# Fitting an antibody to a Streptacidiphilus DUF5133 protein

A tyrosine on one of the target's helices offers a binder both a flat ring to lean on and a hydroxyl to hydrogen bond with. The target is a DUF5133 domain-containing protein from Streptacidiphilus, and the binder is an antibody Fv, made of heavy-chain and light-chain variable domains. Every structure here is a prediction, and every binding outcome is inferred from those predictions without any measurement.

Target sequence: MPLINFAELRRLVTELDSLDRASTLGSDVLSARRREDLHYTLGVWVGIRDPHQARARALDLLAADALGRRERSSAETVRPSAP

Starting design: VH: QVQLQQSDAELVKPGASVKISCKASGYTFTLGVMHWAKQKPEQGLEWIGYIIPASGNTKYNEKFKGKATLTADKSSSTAYMQLNSLTSEDSAVYFCKRGPYGHWGQGTTLTVSS VL: DIQMTQSPASLSVSVGETVTITCRASENVGSWLAWYQQKQGKSPQLLVYAASNLDDGVPSRFSGSGSGTQYSLKINSLQSEDFGSYYCQHLFQPPLTFGGGTRLEIK

Here is the predicted structure of the unmutated complex.
Amino acid sequence: MPLINFAELRRLVTELDSLDRASTLGSDVLSARRREDLHYTLGVWVGIRDPHQARARALDLLAADALGRRERSSAETVRPSAP
Amino acid sequence: QVQLQQSDAELVKPGASVKISCKASGYTFTLGVMHWAKQKPEQGLEWIGYIIPASGNTKYNEKFKGKATLTADKSSSTAYMQLNSLTSEDSAVYFCKRGPYGHWGQGTTLTVSS
Amino acid sequence: DIQMTQSPASLSVSVGETVTITCRASENVGSWLAWYQQKQGKSPQLLVYAASNLDDGVPSRFSGSGSGTQYSLKINSLQSEDFGSYYCQHLFQPPLTFGGGTRLEIK
């Protein structure tokens, strides 16, 4: 099971979103290559070559991590009743 | 400006190990993938594997499993490749490359000689 | 493993000629393909990424094309500085194999 650095995964997705917004505004060749590089990196991280599916998977992983953090934080403050 | 600075050429005896370094600058090291390749004289390029510095996860060409070990040090933005149990077949130039479409290191020549 | 069959293995041509180098993948690589130029004693340098996009600073006489399993690098009006070796590499799935290379010699 590959290890996921969620902080860096979030940083990558954020930078990729920023580059995609710049591309919509008329990017140069350097921006296009950087977007390709980050899409590839994301695909390697999540094990999916297709950029659309890789981004969707990354968002799912980030959402699951955020839920796990909230559940641990809630358990830390008050011990809830048994389920 | 992306730069990949590799360690100096090595002359070693059979059976030894060597650790080649690749120091990255000009980009965020943990947002990339670092690849390694081998080129013997008068021969083509072989892909060795990659490492994801953010997680330490690796993928190897089966031909190099047991021969090569890839590591990365996030604090120094440096990737490493250790080659074990060296033989004359390991004499080559070794490159690091920022994936996928590559800024390449300058290469490290390894000579394994009795 | 996906094999990359690159041809020709070597080519001797005159300045001003047009050259085409081909790579055939044994499986569809989805345009995840790069072309590199390597001068004697130097590191490879990227020419084309994602099958058809020129890297920054690459002269417009270079072009990449193809999809699926068949890819080509074309050099129009060859210049003396274009001699050297050329490699394709697929970046679809490990192992990320290279083509066997093409040595381009200028007459």
């Amino acid at each position: 099971m590959p290890l996921i650095n969620f902080a860096e995964l979030r940083r990558l997705v954020t930078e990729l979103d920023s580059l995609d917004r710049a591309s919509t505004l008329g990017s140069d060749v350097l921006s296009a290559r950087r977007r390709e590089d980050l899409h590839y990196t994301l695909g390697v991280w999540v094990g999916i070559r297709d950029p659309h599916q890789a981004r969707a998977r990354a968002l799912d992983l980030l959402a699951a991590d955020a839920l796990g953090r909230r559940e641990r934080s809630s358990a830390e403050t008050v011990r809830p009743s048994a389920p | 400006q992306v730069q990949l600075q590799q360690s100096d050429a090595e002359l070693v005896k059979p059976g030894a190990s060597v650790k080649i370094s690749c120091k990255a600058s000009g980009y965020t090291f943990t947002l990339g993938v670092m690849h390694w390749a081998k080129q013997k004289p008068e021969q083509g390029l072989e892909w060795i594997g990659y490492i994801i510095p953010a997680s330490g996860n690796t993928k190897y060409n089966e031909k190099f499993k047991g021969k090569a070990t890839l590591t990365a040090d996030k604090s120094s933005s440096t990737a490493y490749m250790q080659l074990n149990s060296l033989t004359s077949e390991d004499s080559a130039v070794y490159f690091c490359k920022r994936g996928p479409y590559g800024h390449w290191g300058q290469g490290t020549t390894l000579t394994v000689s009795s | 493993d996906i094999q990359m069959t690159q041809s020709p293995a070597s080519l001797s041509v005159s300045v001003g000629e047009t050259v085409t180098i081909t790579c055939r993948a044994s499986e569809n690589v989805g345009s995840w393909l790069a072309w590199y130029q390597q001068k004697q004693g130097k590191s490879p340098q990227l020419l084309v990424y994602a099958a058809s996009n020129l890297d920054d600073g690459v002269p417009s006489r270079f072009s990449g094309s193809g999809s699926g399993t068949q890819y080509s690098l074309k050099i129009n009006s060859l210049q003396s500085e274009d001699f050297g070796s050329y490699y394709c590499q697929h970046l679809f799935q490990p192992p990320l194999t290279f083509g066997g290379g093409t040595r381009l010699e200028i007459k």

Numbering runs sequentially along each chain and follows no antibody scheme. Each step is compared with the working design, the best one so far.

1. What does heavy-chain Y50L do in CDR-H2? It is predicted to destabilize the complex. The tyrosine rests against target V44, while the leucine variant cannot be placed on the target with confidence. Leucine is also hydrophobic, so the ring's size or shape may matter.

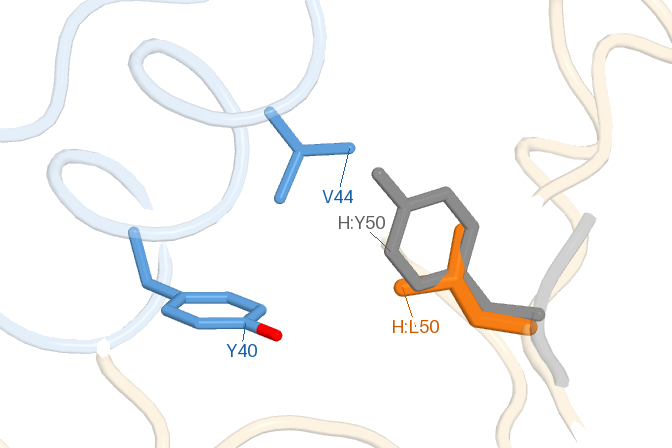
Heavy-chain Y50L near target Y40 and V44, with the old side chain in gray, the new one in orange and the target's residues in blue. These views use one predicted model apiece and draw its polar contacts as dashes; the text counts only contacts that most of the models share.

2. How does heavy-chain L31I fare in CDR-H1? The edit is predicted to destabilize the complex. Leucine lies against target R11 and L12, and the isoleucine variant has no reliable docked structure. Isoleucine has the same atoms but branches nearer the backbone, which may suit this surface less well.

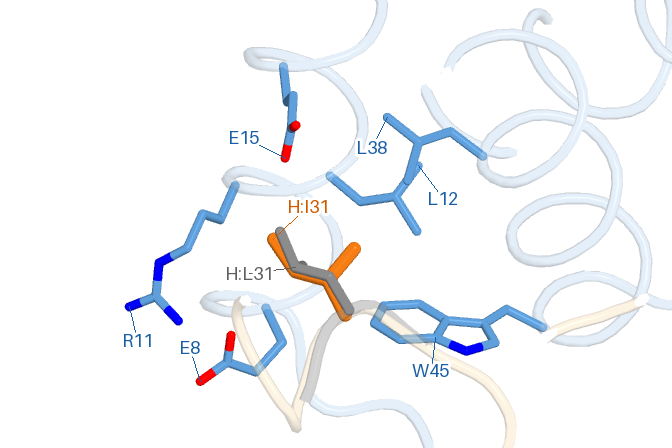
Heavy-chain L31I with nearby target residues, including E8, R11 and L12.

3. What follows from heavy-chain P100G in CDR-H3? This edit is predicted to stabilize the complex. Proline presses on target D37 and Y40, whereas glycine only grazes Y40. However, heavy-chain V33 and H35 now meet Y40, with H35 forming a hydrogen bond, although light-chain L91 loses its backbone bond to that residue. Removing the rigid proline probably lets the tyrosine settle against the heavy chain. The working design takes on G100.

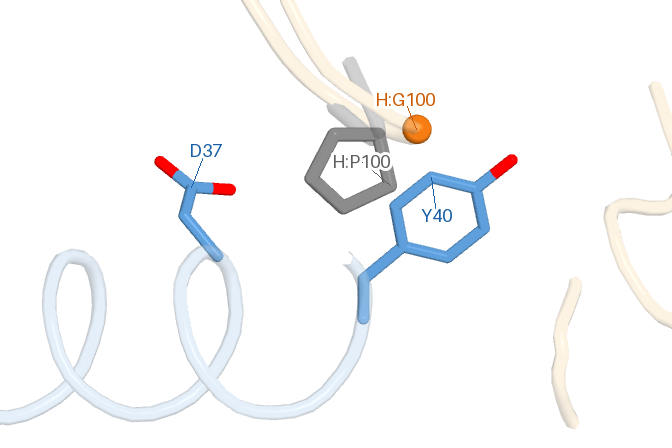
Heavy-chain P100G beside target D37 and Y40.

4. And heavy-chain G99D, next door? It is predicted to destabilize the complex severely. The glycine only skims target Y40, and the variant's placement is uncertain. Aspartate may crowd a tight space, or bring its negative charge too near target D37.

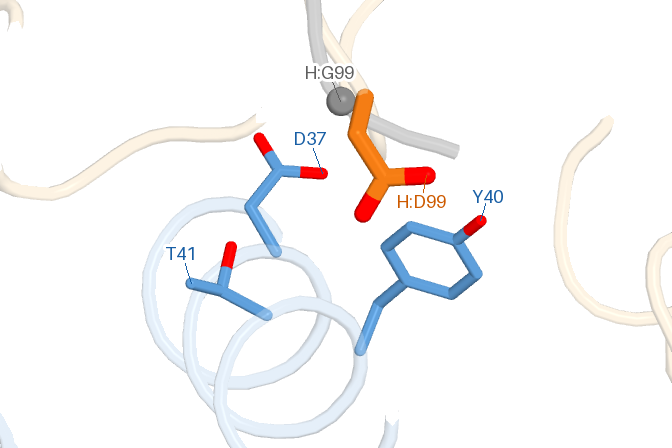
Heavy-chain G99D, laid onto the earlier design's pose, with target D37, Y40 and T41.

5. What happens with light-chain A50Y in CDR-L2? The models predict a less stable complex. Both side chains make only glancing contact with target E36, so the ring adds little. Meanwhile, target Y40 loses its hydrogen bond to heavy-chain H35 and its contact with V33, suggesting that the extra bulk shifts the fit.

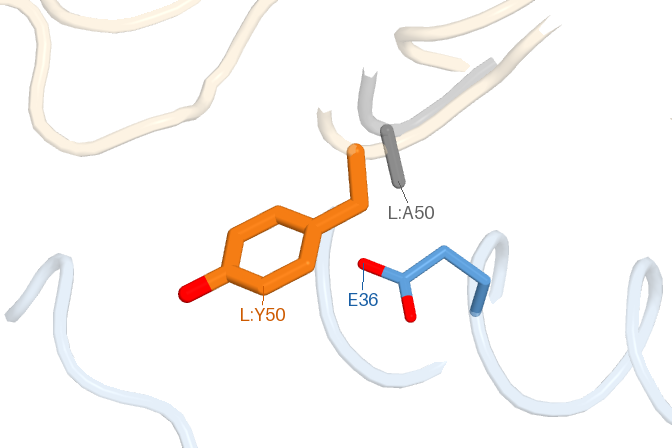
Light-chain A50Y near target E36.

6. How do heavy-chain N57F and light-chain Y49I work together? The pair is predicted to destabilize the complex. N57 hydrogen bonds to the backbone of target L3, which a phenylalanine side chain cannot do, and the framework residue Y49 lies against target R33 and E36. The variant yields no trustworthy pose, and either edit could be responsible.

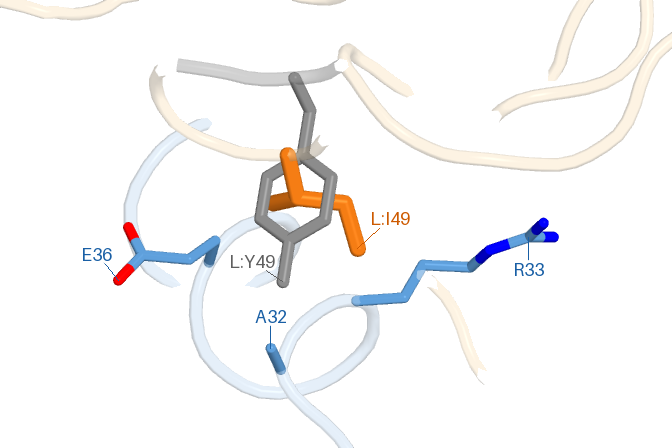
Light-chain Y49I with target A32, R33 and E36.

7. What about heavy-chain Y50A? A large loss of stability is predicted. Alanine removes the ring that meets target V44, and the binder's position becomes uncertain. Since leucine costs less at this position, it seems to need bulk, with tyrosine the best of the three.

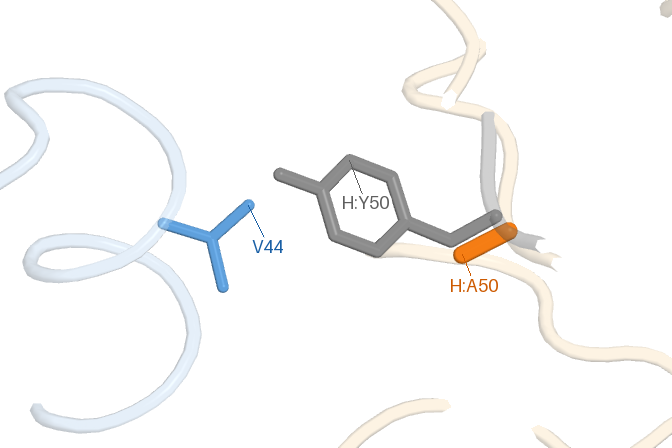
Heavy-chain Y50A near target V44.

8. What comes of combining heavy-chain S55T and Y101W? Together they are predicted to stabilize the complex. Serine touches target L3, while threonine also reaches I4 and N5. Y101 has only marginal contact with target R33, E36 and D37, but tryptophan lies against E36 and D37 and hydrogen bonds to the backbone of E36. Its own backbone bonds to R33 and D37. Both edits plausibly improve the fit, though their shares cannot be separated, and both join the working design.

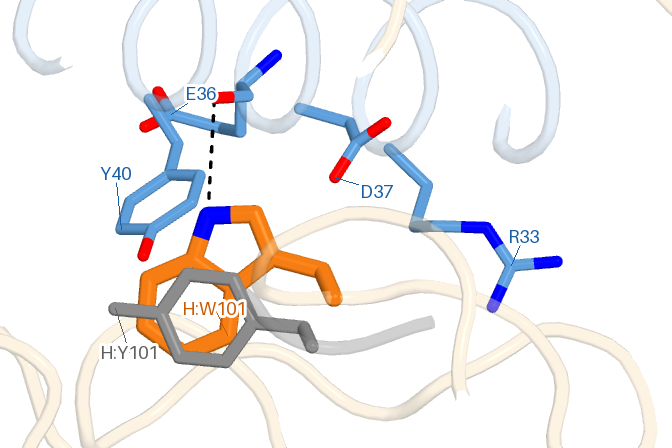
Heavy-chain Y101W with target R33, E36, D37 and Y40.

9. What is the effect of heavy-chain T30E? It is predicted to destabilize the complex. Threonine touches target E8 and hydrogen bonds to it. Glutamate gains a salt bridge with target R11, but gives up that hydrogen bond and sits close to E8's negative charge, apparently a poor trade.

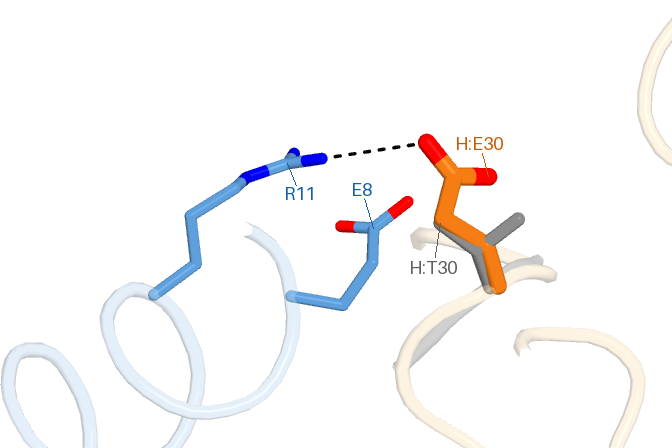
Heavy-chain T30E near target E8 and R11.

10. How does heavy-chain T30Y compare? It is predicted to destabilize the complex sharply. The ring contacts target E8 and R11, but threonine's hydrogen bond is gone. Heavy-chain L31, A54 and T55 also lose packing against target E8, N5 and I4, respectively, as though the large side chain pries this edge open.

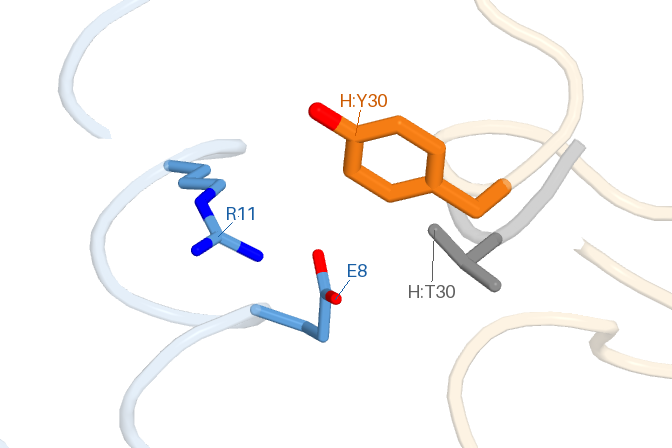
Heavy-chain T30Y near target E8 and R11.

11. What does light-chain W32Y change in CDR-L1? Predicted stability falls. Tryptophan spans target Y40, R49 and P51. Tyrosine keeps the first two and hydrogen bonds to the backbone of R49, but no longer reaches P51. Target Y40 also parts from heavy-chain H35 and bonds to the backbone of light-chain L91. The broader ring may help hold Y40 in place.

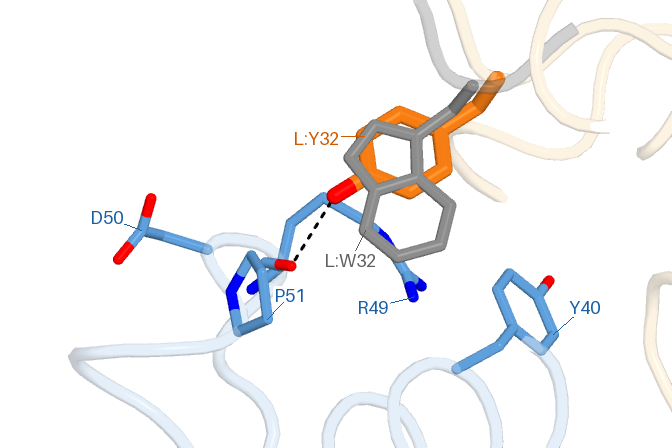
Light-chain W32Y with target Y40, R49, D50 and P51.

12. Where do heavy-chain A54V and light-chain Y49K lead? In combination, they are predicted to destabilize the complex. Valine keeps alanine's contacts with target E8 and W45 but loses those with N5, including a backbone hydrogen bond. Lysine trades tyrosine's hold on target R33 for a salt bridge with E36. Heavy-chain T30 also lets go of target E8, and this step alone cannot assign the blame.

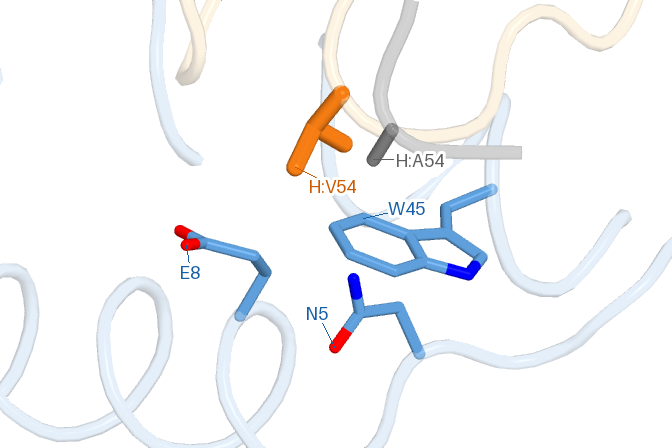
Heavy-chain A54V with target N5, E8 and W45.

13. How does light-chain L96E play out in CDR-L3? It is predicted to stabilize the complex. Leucine scarcely reaches target Y40, while glutamate both touches it and hydrogen bonds to it. A carboxylate is a good acceptor for a tyrosine hydroxyl, which probably explains the gain. Heavy-chain V33 also meets Y40, and L31 reaches target W45. E96 stays in the working design.

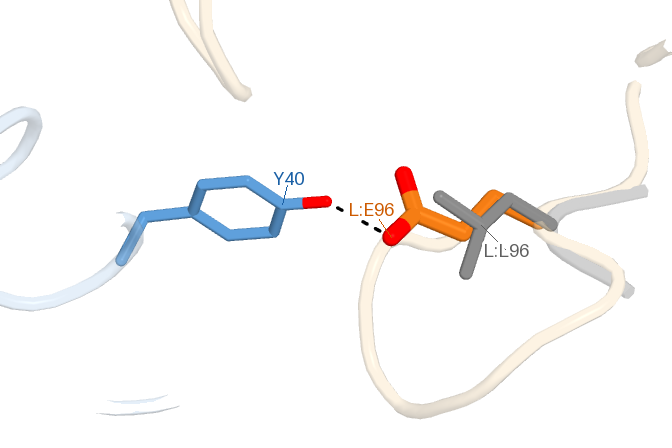
Light-chain L96E beside target Y40.

14. What results from heavy-chain L31N with light-chain Y49D? The pair is predicted to destabilize the complex heavily. Leucine's packing against target E8, R11, L12 and W45 gives way to a hydrogen bond with R11. Aspartate drops tyrosine's interactions with target R33 and puts a negative charge beside E36. Lost packing and charge repulsion may both contribute.

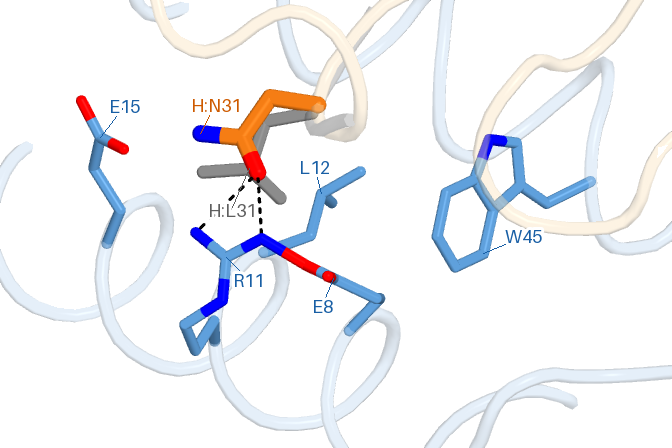
Heavy-chain L31N with nearby target residues, including E8, R11, L12 and W45.

15. What about heavy-chain I52L with light-chain Y49K? Predicted stability is about the same, so the working design stands. Leucine retains isoleucine's contact with target W45 but misses V44. Lysine forms a salt bridge with target E36, but loses tyrosine's hold on R33 and sits near its positive charge. These gains and losses may cancel.

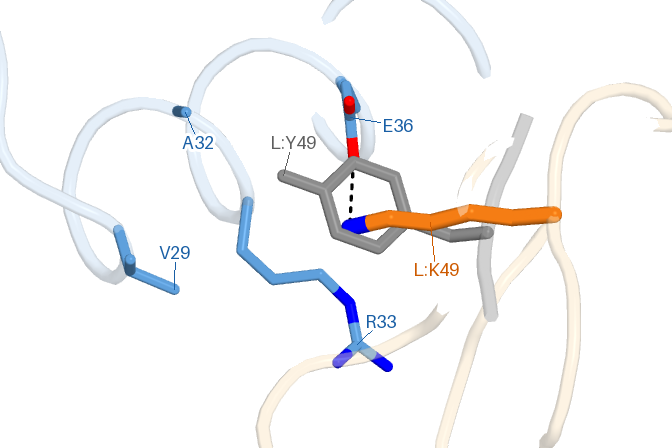
Light-chain Y49K with target V29, A32, R33 and E36.

16. And heavy-chain I52L alone? It is predicted to leave stability essentially unchanged, and is not kept. Here leucine covers target V44 and W45, as isoleucine does. Together with step 15, this suggests that light-chain Y49K is roughly neutral, making heavy-chain A54V the likelier source of the loss in step 12.

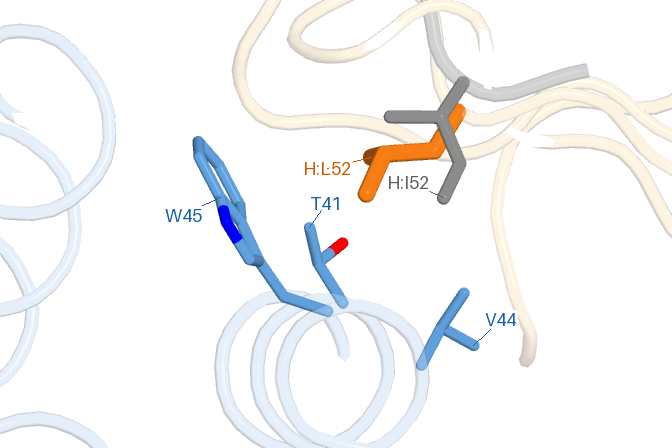
Heavy-chain I52L with target T41, V44 and W45.

17. What does light-chain L91R bring? It makes little difference to predicted stability, so leucine remains. Both side chains rest on target Y40, and arginine adds a hydrogen bond. Losses elsewhere may offset it, including heavy-chain V33's contact with Y40 and W101's backbone bond to target R33.

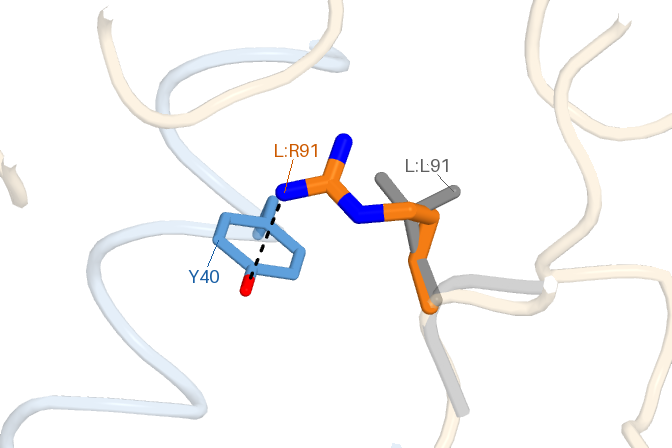
Light-chain L91R beside target Y40.

18. How does heavy-chain T30K fare? It is predicted to destabilize the complex. Lysine replaces threonine's hydrogen bond to target E8 with a salt bridge, but comes close to the positive R11. With opposite charges side by side, either charge on the binder meets some repulsion. Since neutral tyrosine also loses, a short hydrogen-bonding side chain seems the best fit.

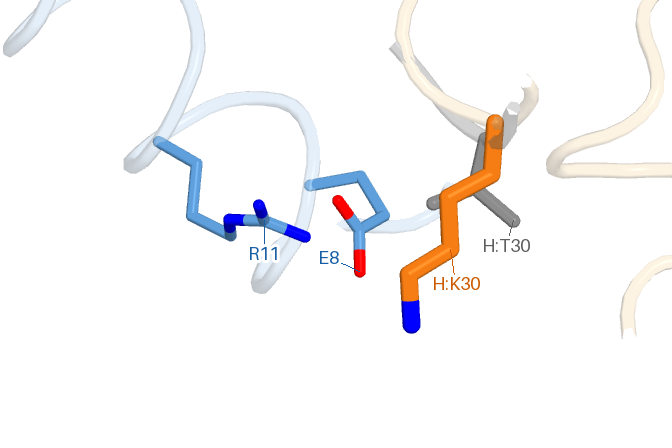
Heavy-chain T30K near target E8 and R11.

The best design overall comes from step 13 and carries heavy-chain S55T, P100G and Y101W plus light-chain L96E. Its modelled interface is confident, and it is predicted to form a far more stable complex than the starting design.

Final design: VH: QVQLQQSDAELVKPGASVKISCKASGYTFTLGVMHWAKQKPEQGLEWIGYIIPATGNTKYNEKFKGKATLTADKSSSTAYMQLNSLTSEDSAVYFCKRGGWGHWGQGTTLTVSS VL: DIQMTQSPASLSVSVGETVTITCRASENVGSWLAWYQQKQGKSPQLLVYAASNLDDGVPSRFSGSGSGTQYSLKINSLQSEDFGSYYCQHLFQPPETFGGGTRLEIK

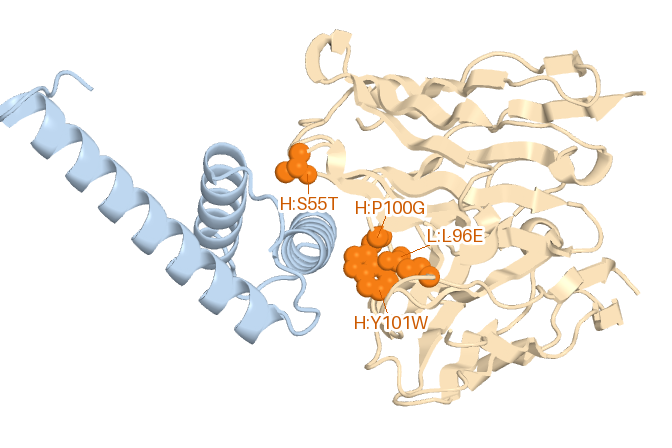
The whole final complex, with the target in pale blue, the binder in pale orange and the side chains that differ from the start as orange spheres.

## What this target wants from a binder

The predictions favor enclosing target Y40 with both chains. Heavy-chain H35 and light-chain E96 provide hydrogen bonds, while heavy-chain V33 and light-chain W32 and L91 provide packing. Glycines at heavy-chain 99 and 100 appear to leave the necessary room.

Around target V44, W45 and L12, the models favor tyrosine at heavy-chain 50, leucine at 31, and isoleucine or leucine at 52. Near target L3, N5 and E8, they favor compact heavy-chain residues: T30, A54, T55 and N57, the last three judged only in paired edits. The charged patch of target R33, E36 and D37 is met by heavy-chain W101 and light-chain Y49, with salt bridges from heavy-chain R98 and light-chain D55.

The predictions argue against charge or bulk at heavy-chain 30, aspartate at heavy-chain 99, tyrosine at light-chain 50, and shrinking the rings at heavy-chain 50 or light-chain 32. Acid at light-chain 49, beside target E36, is also suspect. A new salt bridge or hydrogen bond is expected to help only when it spares the surrounding fit.